The target was a bacterial rRNA methyltransferase, an enzyme that adds methyl groups to ribosomal RNA. The site was a mostly helical patch, where a tryptophan lay among alanines and larger nonpolar residues, with charged side chains at the margins.

Target sequence: MPEPSVAQVVAGARTVAVLEGVNDHENLGSIFRNAAGLSVDAVVFGTGCADPLYRRAVRVSMGHALLVPYARAADWPTELMTLKESGFRLLAMTPHGNACKLPEAIAAVSHERIALLVGAEGPGLTAAALWISDVRVRIPMSRGTDSLNVATAAALAFYERTRSGHHIGPGT

Starting minibinder, 63 residues: MSFYEKLYKGLGGPKNAIKTLKFNDRNNPERLEEIKRELEERKDDEEAFLKVFKKYVDEKFKQ

This is the structural model for those sequences.
């Protein structure tokens, strides 16, 4: 069977995680485990990500990876524009000080379909991903603290989304 | 490589860069059309294109 397309896996999704440059198998596995536990409907792989079928990632996330559909973007960063055209609001996780705080960003789009973008530890999301995104979003942190582990940052964003009541849509 | 060169290269050239504009100025359609026009006029001159594009990116990122 050919691998599913991004369009196929996100068709009914209200919350999608989008990964760019996540090349650590343990972080990838943790993201999948947390996605499964926090009602993320699909995962989209951008450029630079580890292979989700690599042995360590499979072992950490085996049961949970099988519950969360995923797909690799065929073209990057063009897939981000395609997601926007499909009706997703893109929220880019970044430590940048001018970014909107996570709770406020999620509240502003609580009724919309969203994609939560998470980048590589260190460099973070690329300039193109940040530019294409609708909102740059930061997790408020103590002064002088370095960035959070990428899987931890993702989990905080997933959890904040579950708190927003995004499943309260019209008629469903 | 500068931030703007990384951005432009990462977007994949002038066509895609112009395509992203519709997502950035939903509340100011006149400004959006002005910038689209300026960039389209310069799409075959990368240096000229980048000069206008950098100015717009700075404007939106609140330099």
């Amino acid at each position: 069977m050919p691998e599913p397309s991004v369009a196929q896996v996100v068709a009914g999704a209200r919350t999608v995680a989008v990964l760019e440059g996540v090349n650590d198998h343990e972080n990838l596995g943790s993201i999948f485990r947390n996605a499964a536990g926090l009602s993320v409907d699909a995962v989209v792989f951008g450029t630079g990500c580890a292979d989700p079928l690599y042995r360590r990632a499979v072992r950490v996330s085996m049961g949970h990876a099988l519950l969360v559909p995923y797909a690799r973007a065929a073209d990057w960063p063009t897939e981000l524009m395609t997601l926007k055209e499909s009706g997703f609001r893109l929220l880019a996780m970044t430590p940048h000080g001018n970014a909107c705080k996570l709770p406020e960003a999620i509240a502003a789009v609580s009724h919309e379909r969203i994609a939560l973008l998470v980048g590589a530890e260190g460099p973070g999301l690329t300039a193109a991903a940040l530019w294409i995104s609708d909102v740059r979003v930061r997790i408020p942190m103590s002064r002088g603290t370095d960035s959070l582990n990428v899987a931890t940052a993702a989990a905080l964003a997933f959890y904040e989304r579950t708190r927003s009541g995004h499943h309260i849509g019209p008629g469903t | 490589m500068s931030f703007y060169e990384k951005l432009y290269k990462g977007l994949g050239g002038p066509k895609n860069a112009i395509k992203t504009l519709k997502f950035n100025d939903r509340n100011n359609p006149e400004r959006l059309e002005e910038i689209k026009r300026e960039l389209e006029e310069r799409k075959d001159d990368e240096e000229a294109f980048l000069k206008v594009f950098k100015k717009y990116v700075d404007e939106k990122f609140k330099q």

Nothing was measured in a lab: the structures and outcomes were all computed predictions.

In the starting design, binder helix 1 laid F3, L7 and L11 along the target helix bearing A127, A128, W131 and I132. Binder helix 2 hydrogen-bonded to target W131 through T20 and also reached target M81, K84 and E85. Binder helix 4 gathered F53, Y56, V57, K60 and F61 around the same tryptophan. This design was the first to serve as the current lead.

## Candidate 1: L7S, K22I and F61N

The variant carrying L7S, K22I and F61N was predicted to bind the target worse than the starting design. Binder L7 had rested on target A127, A128 and W131, binder K22 had formed a salt bridge with target E85, and binder F61 had leaned on the tryptophan. The variant could not be placed reliably on the target. Giving up hydrophobic surface and a charge pair was a plausible cause, but no single substitution could be blamed.

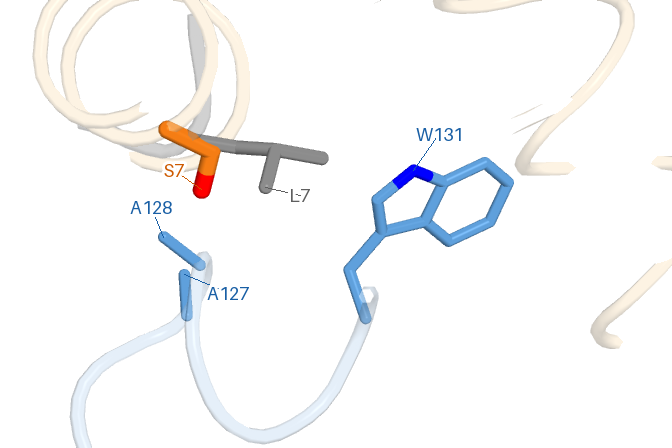
L7S overlaid on the earlier design's pose, with the old side chain gray, the new one orange, and target A127, A128 and W131 blue. Each close-up shows one of several predicted models, with close polar atoms joined by dashes; the description keeps to bonds found in a majority of the models.

## Candidate 2: T20W

T20W weakened predicted binding. The binder's threonine had both packed against target W131 and hydrogen-bonded to it. No dependable pose emerged with tryptophan, which was probably too bulky for that space and unable to stand in for the hydroxyl.

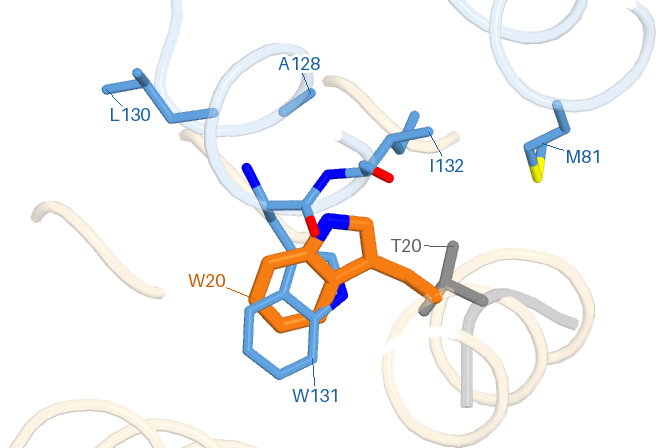
T20W superimposed on the earlier design's pose, among target M81, A128, L130, W131 and I132.

## Candidate 3: L11R

L11R yielded a binder expected to grip the target less firmly than the current lead. The leucine, on binder helix 1, had touched target A128, W131 and I132. Where the arginine would sit was uncertain, but those nonpolar neighbours offered little to compensate a charge. The starting design stayed in place.

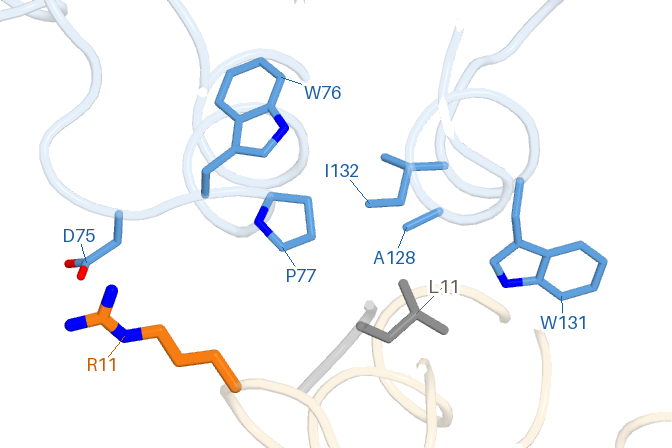
L11R laid onto the earlier design's pose, near target D75, W76, P77, A128, W131 and I132.

## Candidate 4: G10E, F23L and N24V

Introduced together, G10E, F23L and N24V gave a greatly improved computed affinity. On binder helix 1, G10 had only grazed target P77 and A128. The glutamate packed against target T126 and A127 and hydrogen-bonded to the backbone of A127 and A128. Those alanines begin a helix, where exposed amide groups generally welcome an acceptor.

On binder helix 2, F23 had rested on target K84 alone, whereas leucine lay across M81, K84 and E85 and made a backbone hydrogen bond to K84. Binder N24 had scarcely reached target W131, and valine brought a nonpolar surface against it. Meanwhile, binder L11 lost its packing on the target. Any of the substitutions could have contributed, and all were carried forward in the current lead.

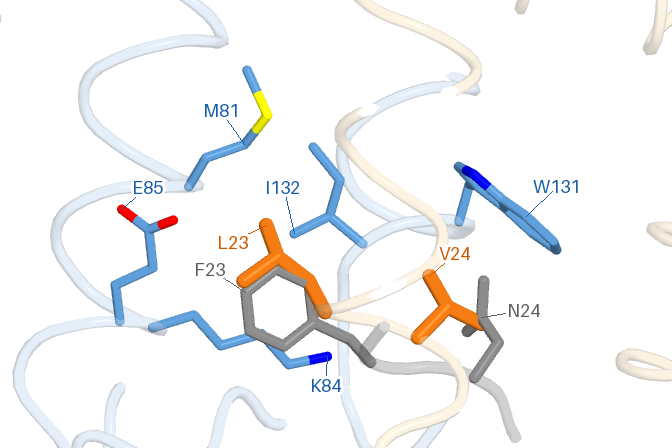
F23L and N24V beside target M81, K84, E85, W131 and I132.

## Candidate 5: E10G, L23E and R26Y

According to the prediction, E10G, L23E and R26Y made the binder far worse at holding the target. With no trustworthy pose, only the old contacts offered clues. Glycine could not supply the side-chain hydrogen bonds from binder E10 to target A127 and A128, and L23E put an acid where leucine had touched target E85. Binder R26, in a loop, had merely brushed target K84. The effects could not be separated.

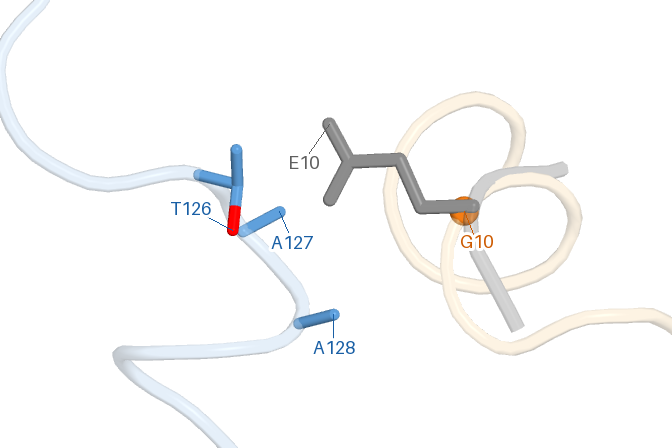
E10G overlaid on the earlier design's pose, opposite target T126, A127 and A128.

## Candidate 6: V57F

When V57F was put into the binder, modelled affinity fell. Valine and phenylalanine both packed against target W131 from binder helix 4, so the contacts did not explain the loss. The larger ring may simply have fitted less comfortably.

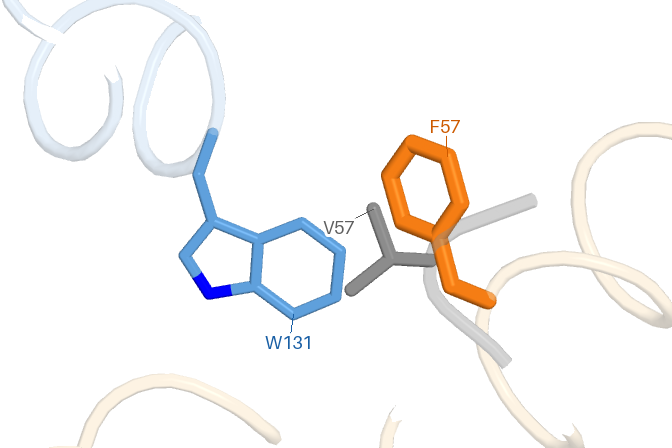
V57F next to target W131.

## Candidate 7: E10R, F53Y and Y56E

The variant with E10R, F53Y and Y56E was predicted to bind far worse, and its position on the target was unresolved. At binder position 10, arginine could not accept hydrogen bonds from the backbone of target A127 and A128 as glutamate could. On binder helix 4, Y56E exchanged a ring lying against target W131 for a charge, while F53 had made only glancing contact there. E10R and Y56E looked the likelier culprits, though neither was tested alone.

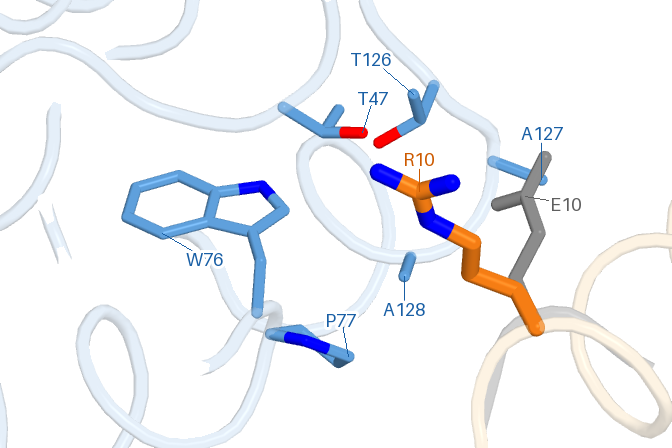
E10R superimposed on the earlier design's pose, with target T47, W76, P77, T126, A127 and A128.

## Candidate 8: F61E

F61E greatly improved predicted binding. The phenylalanine on binder helix 4 had packed against target L130, W131 and R136. Glutamate gave up that packing for a salt bridge with R136, which sits on a target strand, and binder F3 gained contact with target L130 and W131. This edge of the site seemed better served by a complementary charge, with F3 covering the nonpolar surface instead. The current lead now carried F61E along with G10E, F23L and N24V.

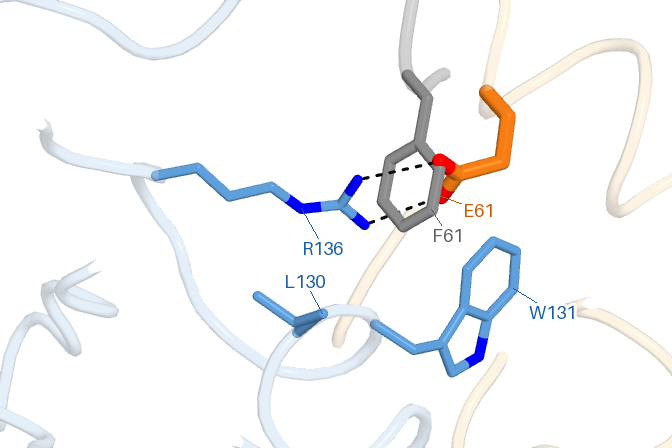
F61E with target L130, W131 and R136.

## Candidate 9: F3E

F3E yielded a binder that, in the model, gripped the target far less firmly than the current lead. The ring on binder helix 1 had covered target A127, L130 and W131, but glutamate found no lasting contact, presumably because a carboxylate prefers water to such a surface. Binder L11 returned to target A128, W131 and I132 without making up the loss.

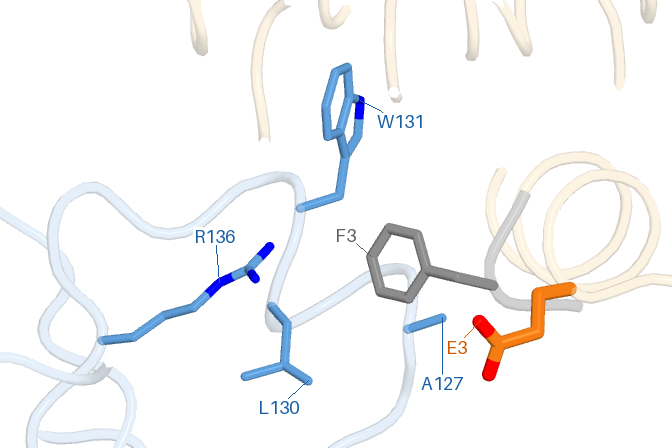
F3E near target A127, L130, W131 and R136.

## Candidate 10: F3Y

Introduced into the binder, F3Y compromised the computed affinity. Tyrosine kept the contact with target A127 but lost L130 and W131. Elsewhere, binder L11 picked up target A128 and W131, and binder T20 reached target M81. Keeping a ring cost less than introducing glutamate, yet even an added hydroxyl appeared to suit this nonpolar spot poorly.

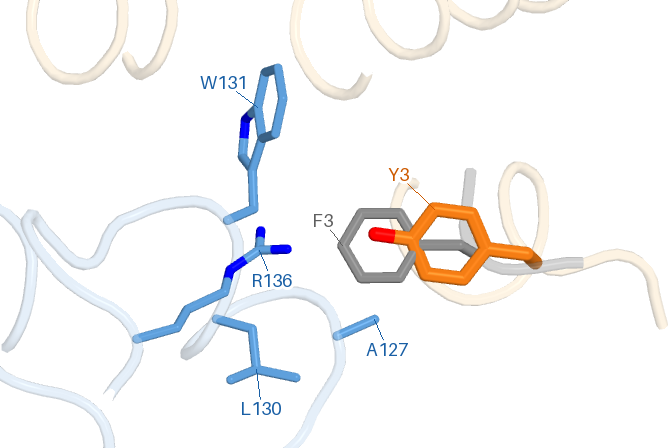
F3Y alongside target A127, L130, W131 and R136.

## Candidate 11: E10N

According to the prediction, E10N left the binder about as good at holding the target. Asparagine preserved the hydrogen bonds to the backbone of target A127 and A128, while its packing moved from T126 and A127 to A128. That a neutral amide sufficed suggested that accepting hydrogen bonds mattered more here than charge. The current lead kept E10.

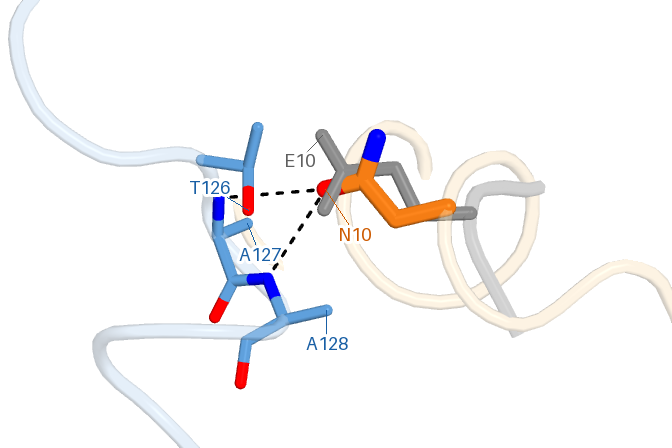
E10N beside target T126, A127 and A128.

## Candidate 12: S2D, L23A and E61R

With S2D, L23A and E61R in the binder, expected affinity fell sharply. Binder position 2, in a loop, had no stable contact before or after. Alanine at binder position 23 retained target M81 and the backbone hydrogen bond to K84, but no longer packed against K84 or E85. E61R abolished the salt bridge with target R136, and the new arginine, perhaps repelled, held no steady contact.

Binder F3 also slipped off target L130 and W131, and binder T20 gained packing on target M81 while losing it on W131. The damage probably came from positions 23 and 61, in unknown shares.

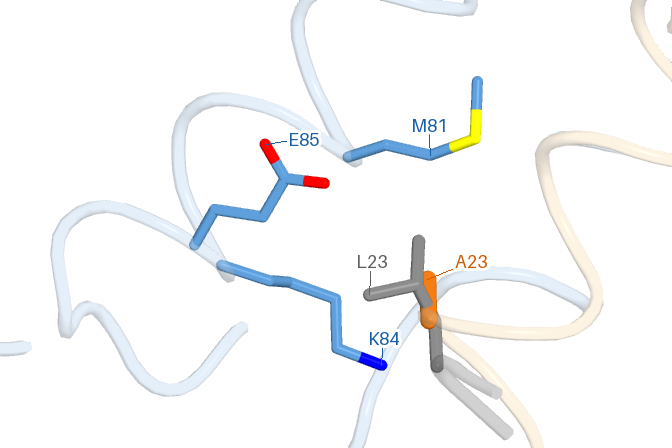
L23A with target M81, K84 and E85.

## Candidate 13: R26W

The R26W variant was predicted to bind the target far worse. In the current lead, this binder loop arginine lay against target K84 despite their like charges, so removing its charge might have seemed helpful. The variant gave no reliable pose, and the old contact did not account for so large a loss. The loop may have tolerated a flexible, polar side chain better than a rigid indole.

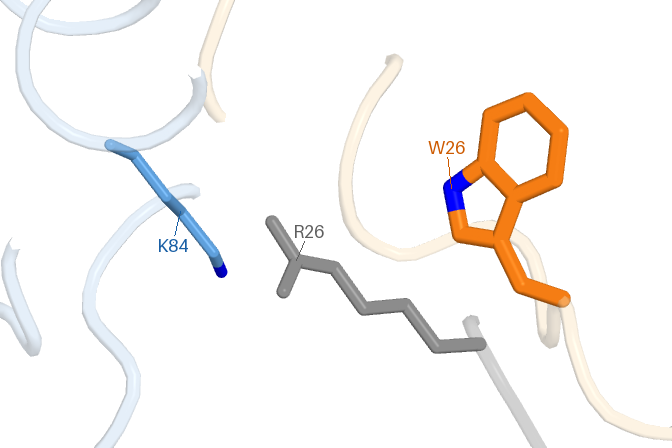
R26W laid onto the earlier design's pose, next to target K84.

## Candidate 14: E10D

E10D had essentially no effect on modelled binding. Like asparagine, the binder's aspartate hydrogen-bonded to the backbone of target A127 and A128 and packed against A128. A shorter side chain apparently served as long as it delivered an acceptor to the start of that helix. E10 again stayed in the current lead.

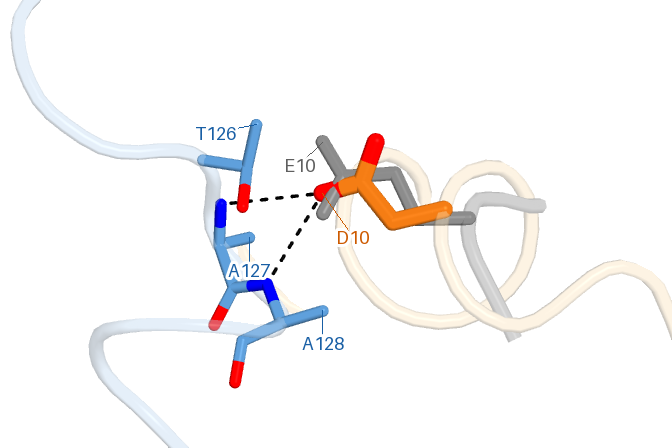
E10D opposite target T126, A127 and A128.

## Candidate 15: T20N

T20N yielded a binder expected to grip far less firmly than the current lead. Asparagine still hydrogen-bonded to target W131, but it packed against target M81 instead of W131 and I132. The hydrogen bond alone was evidently not enough. Taken with T20W, this suggested that threonine's compact, branched shape mattered on binder helix 2.

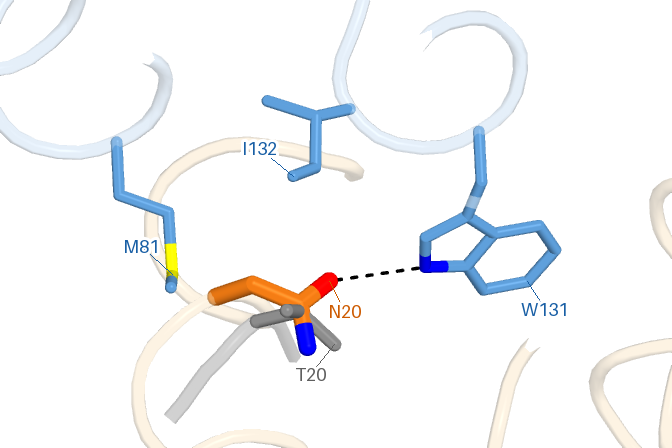
T20N among target M81, W131 and I132.

## Candidate 16: L7R

Introduced into the binder, L7R severely compromised predicted affinity. The leucine on binder helix 1 had covered target A127, A128 and W131, and the variant could not be positioned with any certainty. Arginine would probably have brought an unpaired charge into that nonpolar contact. The loss with candidate 1, which included L7S, was consistent with a need for a hydrophobic side chain here.

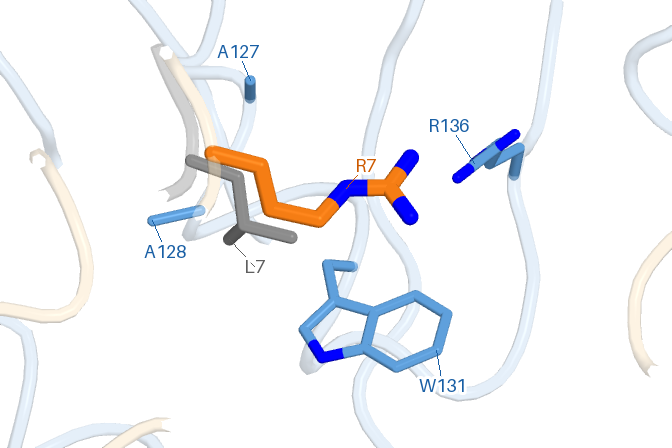
L7R overlaid on the earlier design's pose, with target A127, A128, W131 and R136.

## The final design and what the target favors

The best design overall was candidate 8, which carried G10E, F23L, N24V and F61E. It was predicted to bind far better than the start, and its interface was modelled with confidence.

Final sequence: MSFYEKLYKELGGPKNAIKTLKLVDRNNPERLEEIKRELEERKDDEEAFLKVFKKYVDEKEKQ

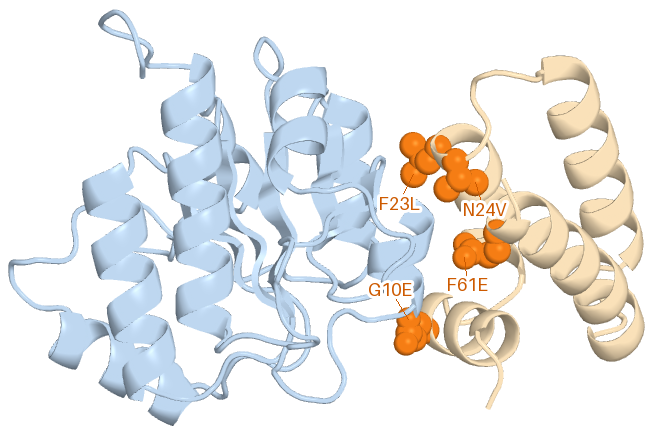
The whole final complex, with the target pale blue, the binder pale orange, and the side chains that differ from the start as orange spheres.

The predictions favored a binder that closely surrounded target W131. Binder F3 and L7 supplied hydrophobic cover for it and its neighbours, and T20 combined a hydrogen bond with compact packing. Binder V24, Y56, V57 and K60 completed the enclosure, although of these only V57 was varied alone. Beside this core, binder N16 touched target M81 and binder L23 spanned target M81, K84 and E85; the case for leucine rested on combined substitutions.

At the edges, the predictions favored specific polar partners: a hydrogen-bond acceptor at binder position 10 (glutamate, aspartate or asparagine) for the backbone of target A127 and A128, and glutamate at binder position 61 for target R136. On the binder, they argued against glutamate or even tyrosine at position 3, arginine at 7 or 11, asparagine at 20, and bulky aromatic replacements at 20, 26 or 57.